Biochemist: The target is a transposase IS200-like domain-containing protein from unclassified Gemmatimonadota.

Target sequence: MPAHRIYIHLTWSTLARRPMIDVPTRAFLDEFFRRIAIQERVTIMALGFLRTHVHLLVRTAPRYDLPRLVQLLKGGSSYAASRQPANVLGLRWNREYSATSVSPRLLREPVTYIQSQSSRHPSEAIPP

Starting minibinder: SKEEEDLVELYGDQGKRLNKAIKAGDKDKVERIMKVITKQLKRLMKDDPRKDAALMKRVLRRLKKKGMPEKVIKKLDKAVDRVLKELLQ

A model of the two together, with the target as the first chain:
């Protein structure tokens, strides 16, 4: 069994950090990101949302093109979310993103951190 | 600044969507767009309403120089003023 022990914590924000991720947009993004992950054969270890931010922890293959994943997730979701009829203003991301490697021995902390974003940042939380 | 540049890009895009709805005569869509923008402004301006209102006024002046229609600029400007007044109560 090949073990891919490459874990990347990805974080990015909405353009100008404007609160553009509401309940229906979060639901759309969650489904969209999980579909892309399957397509790209990466594993989502944790996925969290705030009104202005996305936190995603993935496991990737050693040779996987991380910039490609980010383009598919951010560029693809900006386009697709903006075409949803209920999204009259569209969704735009900041150009930048953060990518940080995570030690396999320390996965519990980033997973917990990502899963608890709403409780850690109540002013930026999206309602359940 | 980078924040100001990002806001010009964002509200340029949102302003174009508003203009398209206005030109189409779609009053329901215009109202929905303005409701969402007002909600976003209230959340944005909460911590420092005067500073953020001034920033938005600069953004709107730049959008006007870039050719954003005056009708759109007026709607956005009124929304900023209304939110500022509400937050300073």
């Amino acid at each position: 069994m090949p073990a891919h022990r490459i874990y990347i914590h990805l974080t990015w924000s909405t353009l100008a950090r404007r609160p553009m991720i509401d309940v229906p947009t979060r639901a759309f993004l969650d489904e969209f990101f999980r579909r892309i992950a399957i397509q790209e054969r990466v594993t989502i270890m944790a996925l969290g949302f705030l009104r202005t931010h996305v936190h995603l922890l993935v496991r990737t293959a050693p040779r996987y093109d991380l910039p490609r994943l980010v383009q598919l997730l951010k560029g693809g979701s900006s386009y697709a979310a903006s075409r949803q009829p209920a999204n009259v203003l569209g969704l735009r991301w900041n150009r930048e993103y953060s990518a940080t490697s995570v030690s396999p021995r320390l996965l519990r902390e980033p997973v917990t951190y990502i899963q608890s974003q709403s409780s850690r940042h109540p002013s930026e939380a999206i309602p359940p | 600044s980078k924040e100001e540049e990002d806001l010009v890009e964002l509200y340029g895009d949102q302003g174009k969507r508003l203009n398209k709805a206005i030109k189409a005569g779609d009053k329901d869509k215009v109202e929905r767009i303005m409701k969402v923008i007002t909600k976003q402004l209230k959340r944005l301006m909460k911590d420092d309403p005067r500073k953020d209102a001034a920033l938005m006024k600069r953004v709107l002046r730049r959008l006007k120089k870039k050719g954003m229609p005056e009708k759109v600029i007026k709607k956005l400007d009124k929304a900023v003023d209304r939110v500022l007044k509400e937050l300073l109560q």

Structural biologist: All the structures and binding effects here are computed predictions, not measurements.

Biochemist: Should I prioritize D6E when choosing which binders to make?

Structural biologist: No, predicted binding falls sharply. In the parent sequence, Asp6 on the binder's first helix rests against target Leu15 and Ala16. Glutamate keeps the charge but is a methylene longer, and the mutant cannot be placed reliably on the target, so length may matter here.

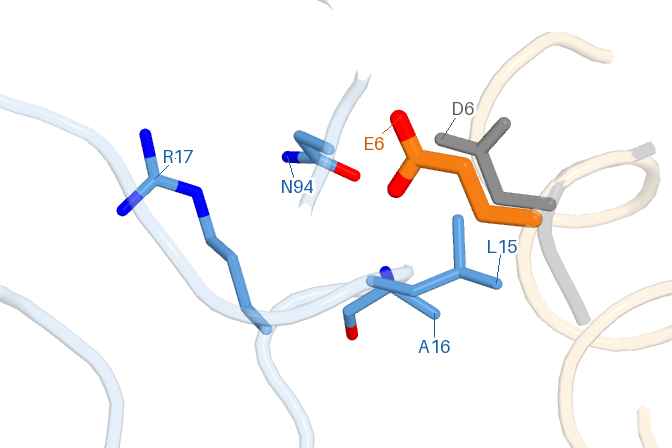
D6E overlaid on the parent pose, with the old side chain gray, the new one orange, and target Leu15, Ala16, Arg17 and Asn94 blue. Throughout, dashed lines are the polar contacts of just the one model drawn; the text follows the consensus of the predictions, so the two can differ.

Biochemist: If the I33N mutant were made, would it lose grip on the target?

Structural biologist: Yes, its grip is expected to loosen greatly. Ile33, on the binder's second helix, touches Val88 and Leu89 in a target loop. With asparagine, no convincing complex emerges, probably because a polar amide is a poor partner for those greasy side chains.

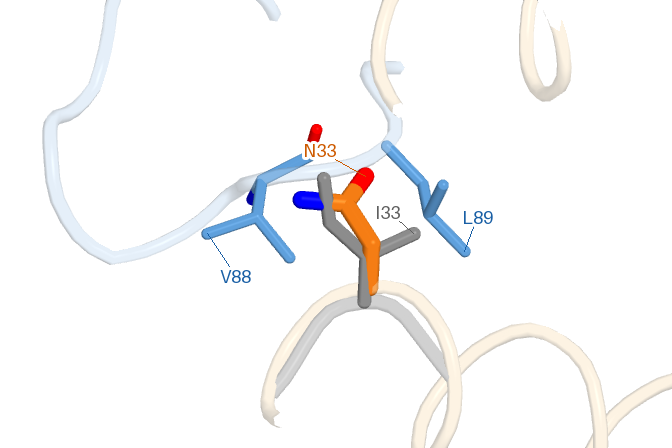
I33N overlaid on the parent pose, beside target Val88 and Leu89.

Biochemist: Does V36F improve binding?

Structural biologist: No, it is predicted to be roughly neutral. Val36 on the second helix contacts target Leu89, and phenylalanine reaches Val88 as well. The ring seems to fit without bringing a net benefit, so the parent sequence keeps valine.

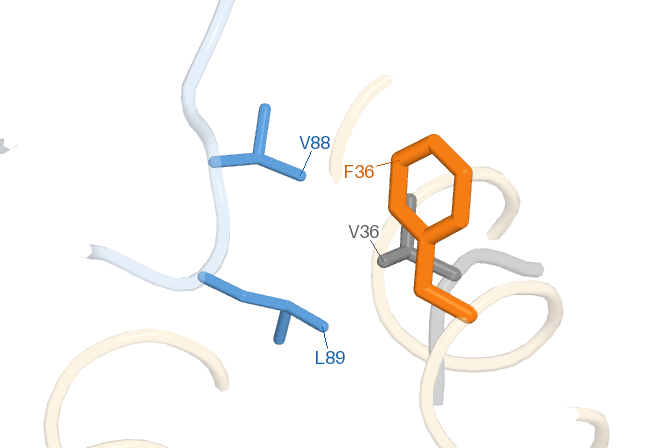
V36F beside target Val88 and Leu89.

Biochemist: Is K2A likely to be harmful?

Structural biologist: Yes, very harmful, according to the prediction. Lys2, at the start of the first helix, forms a salt bridge with target Glu96. Alanine has neither the charge nor the reach for that, and the binder's placement becomes uncertain, suggesting that the pair anchors this end.

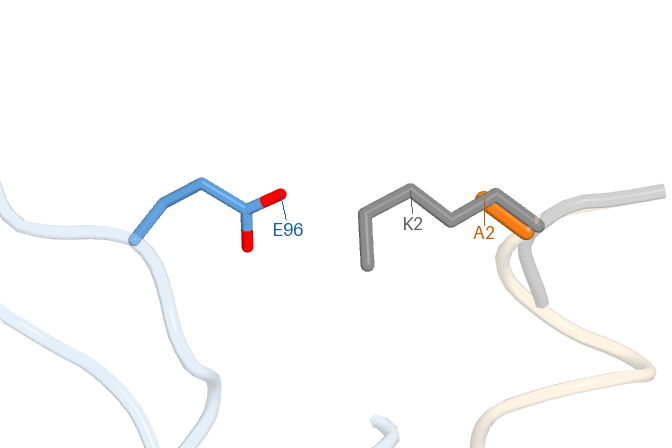
K2A overlaid on the parent pose, with target Glu96.

Biochemist: Is the binder improved by E9R?

Structural biologist: It appears not; modelled binding is far worse. Glu9 on the first helix lies against target Leu15 and Arg92, making a salt bridge with the latter. The mutant has no dependable binding mode, plausibly because the change turns that attraction into repulsion.

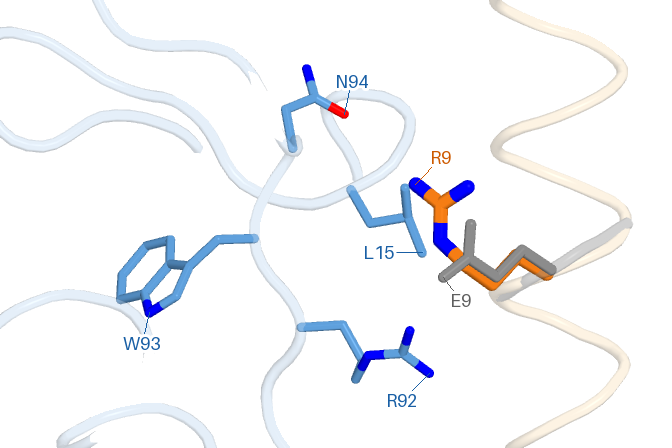
E9R overlaid on the parent pose, near target Leu15, Arg92, Trp93 and Asn94.

Biochemist: Should D6L be high on my list?

Structural biologist: No, computed binding drops steeply. Leucine might seem a natural match for target Leu15 and Ala16, which binder Asp6 touches, yet no reliable complex is predicted. Nonpolar neighbours apparently do not guarantee that a nonpolar residue suits the position.

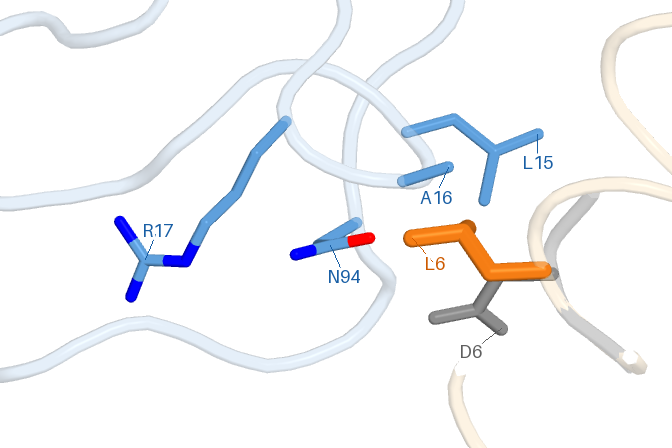
D6L overlaid on the parent pose, near target Leu15, Ala16, Arg17 and Asn94.

Biochemist: Would D6A loosen the binder's hold?

Structural biologist: Yes, the predicted hold is much weaker. Alanine trims away the carboxylate of binder Asp6 beside target Leu15 and Ala16, leaving the docking uncertain. Such a small residue is unlikely to crowd anything, so the carboxylate itself seems to contribute.

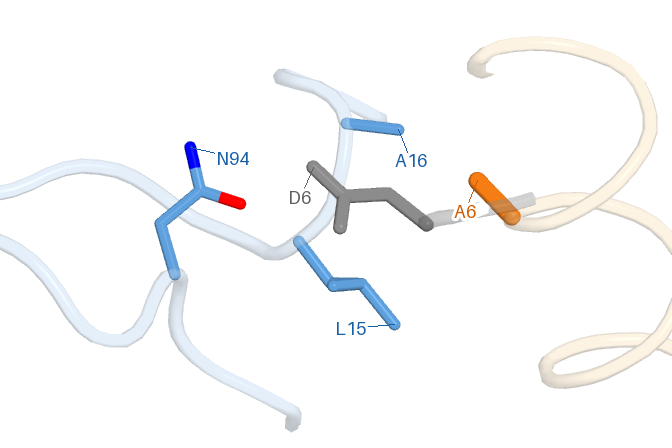
D6A with target Leu15, Ala16 and Asn94.

Biochemist: Does E9W strengthen binding?

Structural biologist: No, it makes predicted binding far worse. Tryptophan can stack against arginine in principle, but it gives up binder Glu9's salt bridge to target Arg92, and no trustworthy arrangement replaces it. Together with E9R, this points to a need for negative charge.

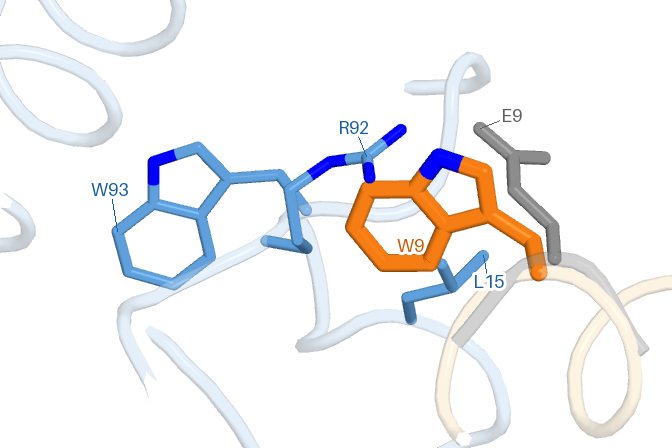
E9W overlaid on the parent pose, near target Leu15, Arg92 and Trp93.

Biochemist: Is D6F likely to hurt?

Structural biologist: Yes, a large loss is expected. A bulky ring replaces the short acid next to target Leu15 and Ala16, and the binder finds no clear seat. Crowding could add to the cost of removing the carboxylate.

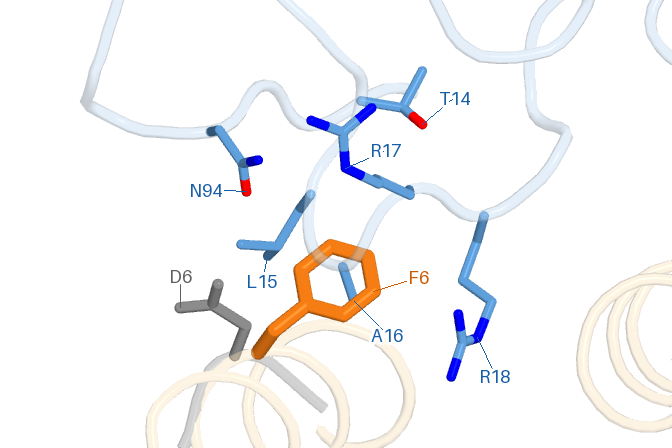
D6F overlaid on the parent pose, with target Thr14 through Arg18 and Asn94.

Biochemist: Does L44W make this a better binder?

Structural biologist: Apparently not; computed binding worsens greatly. Leu44 on the second helix leans on target Arg18. The larger, rigid indole may not fit there, though the mutant's placement is too uncertain to show that.

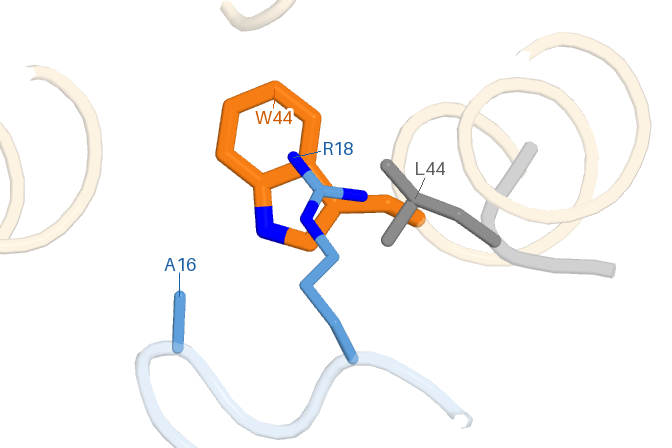
L44W beside target Ala16 and Arg18.

Biochemist: Is R32Y worth prioritizing?

Structural biologist: No, predicted binding falls a long way. Arg32 on the second helix hydrogen-bonds to the backbone of target Ala86. Tyrosine yields no credible complex, perhaps because its stiff ring cannot position a donor as flexible arginine does.

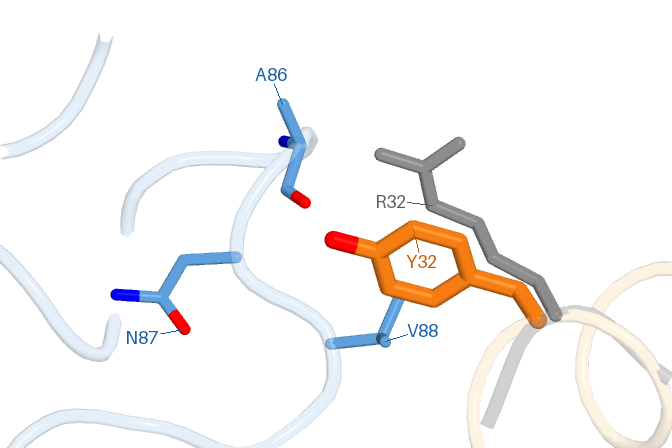
R32Y overlaid on the parent pose, near target Ala86, Asn87 and Val88.

Biochemist: Would a D6N mutant lose its grip?

Structural biologist: Yes, the modelled grip loosens severely. Asparagine is nearly the shape of aspartate but neutral, and even it leaves the complex ill-defined. Since glutamate also fares badly, binder position 6 seems to need both negative charge and short reach. Its contacts with target Leu15 and Ala16 don't explain the charge preference.

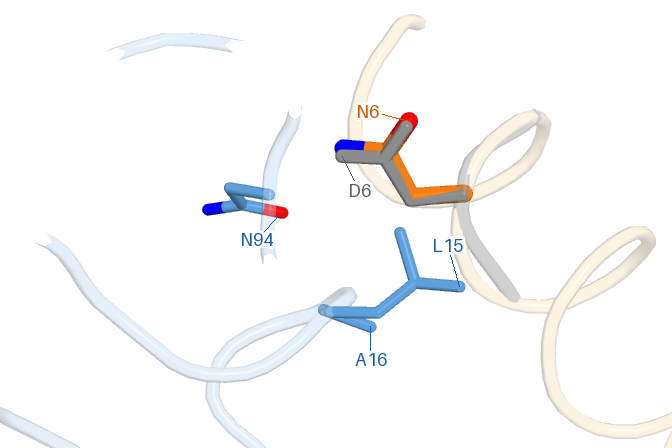
D6N overlaid on the parent pose, near target Leu15, Ala16 and Asn94.

Biochemist: Does R17K improve binding to the target?

Structural biologist: No, it is predicted to make binding much worse. The binder's Arg17, on the first helix, lies against target Leu89 and hydrogen-bonds to its backbone. Lysine preserves the charge but gives no reliable docking, so arginine's longer reach and branched hydrogen-bonding tip probably matter.

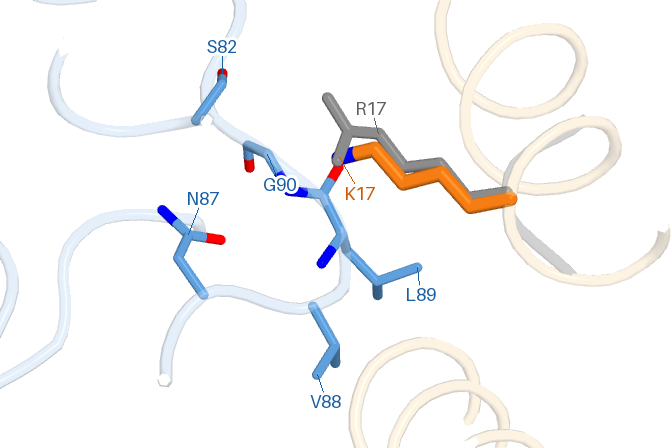
R17K overlaid on the parent pose, with target Ser82 and Asn87 through Gly90.

Biochemist: Is R43D likely to be harmful to binding?

Structural biologist: No, it is predicted to be beneficial. Arg43 on the second helix touches target Pro19 but sits close to the similarly charged Arg51. Aspartate keeps the Pro19 contact and forms salt bridges with target Arg18 and Arg51, so the gain probably comes from replacing repulsion with attraction.

Elsewhere, binder Asp13 gains a salt bridge to target Arg92, binder Lys46 comes near the positive charge of target Arg51, and binder Gln40 loses its packing against Pro19. R43D joins the parent sequence.

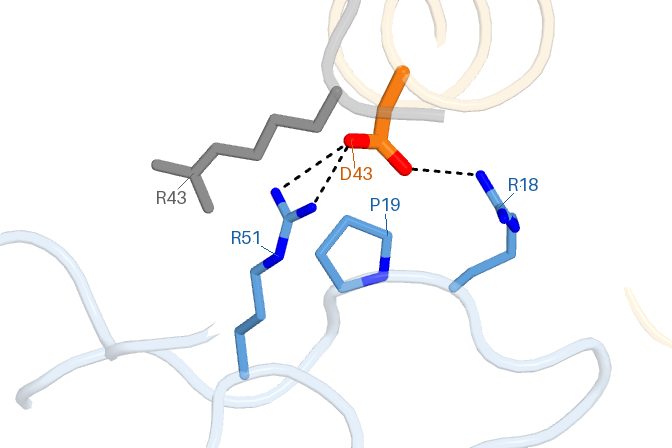
R43D with target Arg18, Pro19 and Arg51.

Biochemist: Is that binder improved by V36A?

Structural biologist: It appears so, and the predicted gain is large. Alanine still touches target Leu89, as valine does. Binder Arg32 gains contact with target Val88 and a hydrogen bond to the backbone of Pro85, while binder Ile33 loses contact with Leu89.

A smaller side chain may let the second helix settle differently against this loop. Simple crowding is a doubtful explanation, though, since phenylalanine is tolerated in the starting sequence. The parent sequence now carries V36A and R43D.

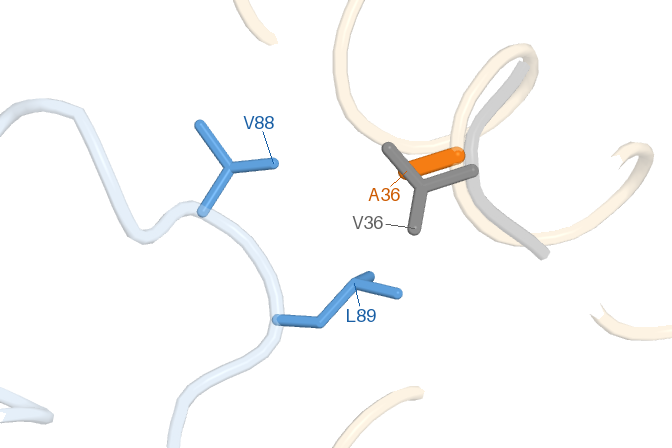
V36A beside target Val88 and Leu89.

Biochemist: On this parent sequence, should I prioritize D6N?

Structural biologist: No, predicted binding falls. This time the complex holds together, with Asn6 touching target Leu15 and Ala16 as aspartate does, but binder Lys2 loses a hydrogen bond to target Asn94. The penalty is smaller than before, perhaps because the rest of the interface now compensates. Asp6 stays.

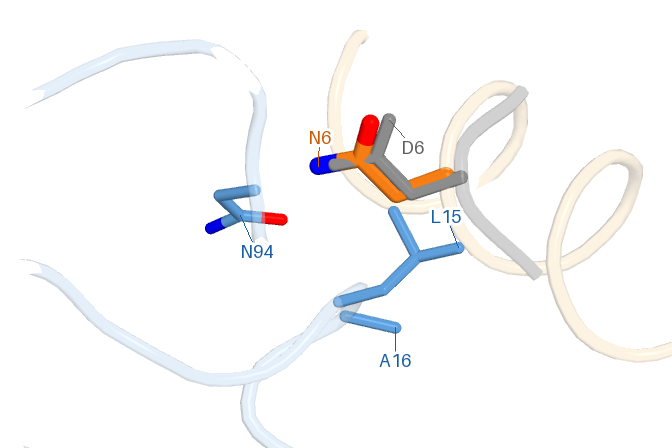
D6N with target Leu15, Ala16 and Asn94.

Biochemist: If R17T were made, would its grip slacken?

Structural biologist: Yes, it is expected to slacken a great deal. Threonine only grazes target Val88, giving up the packing and backbone hydrogen bond that binder Arg17 makes with target Leu89. As with lysine, it probably cannot deliver the same hydrogen bonding across the gap, so arginine remains.

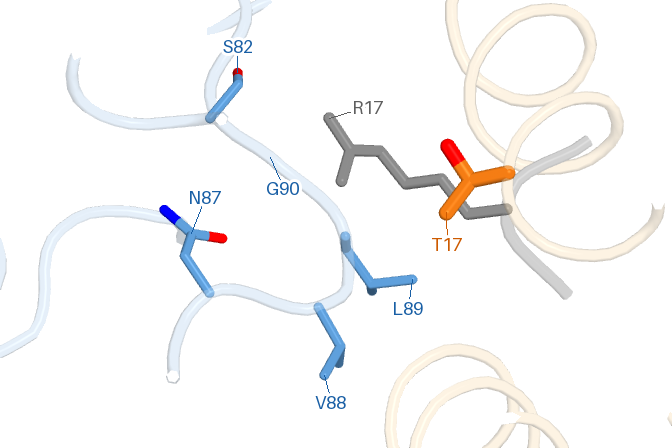
R17T with target Ser82 and Asn87 through Gly90.

Biochemist: Does Q14F improve binding?

Structural biologist: Yes, in the prediction it does. Gln14 on the first helix contacts target Leu89, and phenylalanine keeps that contact while reaching Met20. A nonpolar ring plausibly suits these hydrophobic side chains better than an amide. The gain comes even though binder Leu10 loses touch with Met20 and binder Asp13 loses its salt bridge to target Arg92. Q14F is carried forward.

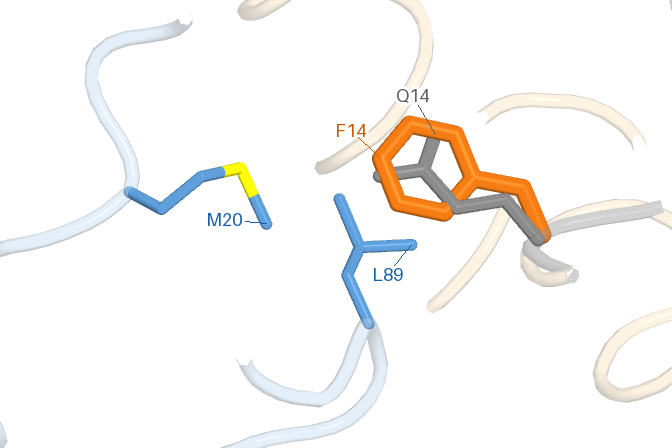
Q14F with target Met20 and Leu89.

Biochemist: Which sequence comes out best overall?

Structural biologist: The one combining Q14F, V36A and R43D. It has a confidently modelled interface and is predicted to bind far better than the starting minibinder.

Final sequence: SKEEEDLVELYGDFGKRLNKAIKAGDKDKVERIMKAITKQLKDLMKDDPRKDAALMKRVLRRLKKKGMPEKVIKKLDKAVDRVLKELLQ

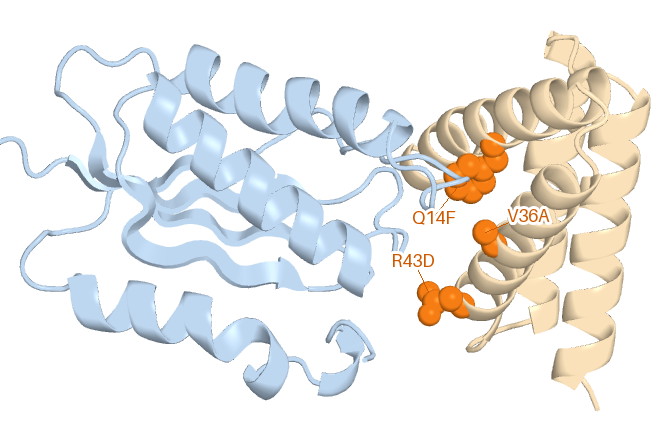
The whole final complex, with the target pale blue, the binder pale orange, and the Q14F, V36A and R43D side chains as orange spheres.

Biochemist: So what does this target want from a binder?

Structural biologist: The predictions favor nonpolar contact around target Val88 and Leu89, supplied by binder Phe14, Ile33, Ala36 and Ile37, with Phe14 also reaching target Met20. Alanine does best among the residues tried at position 36. Arginine is preferred at binder positions 17 and 32: in the final complex, Arg17 hydrogen-bonds to target Ser82 and the Leu89 backbone, while Arg32 rests against Val88.

They also favor complementary charges, with binder Lys2 facing target Glu96, binder Glu9 facing target Arg92, and binder Asp43 facing target Arg18 and Arg51. Along the target loop from Leu15 to Pro19, the binder contributes Leu7, Leu10, Gln40 and Leu44, plus the short, acidic Asp6, which outperforms every replacement tried.

They disfavor removing or reversing those charges, placing a polar amide at binder position 33, or putting tyrosine at 32 or tryptophan at 44. Even conservative changes deserve caution, since D6E, D6N and R17K all weaken predicted binding.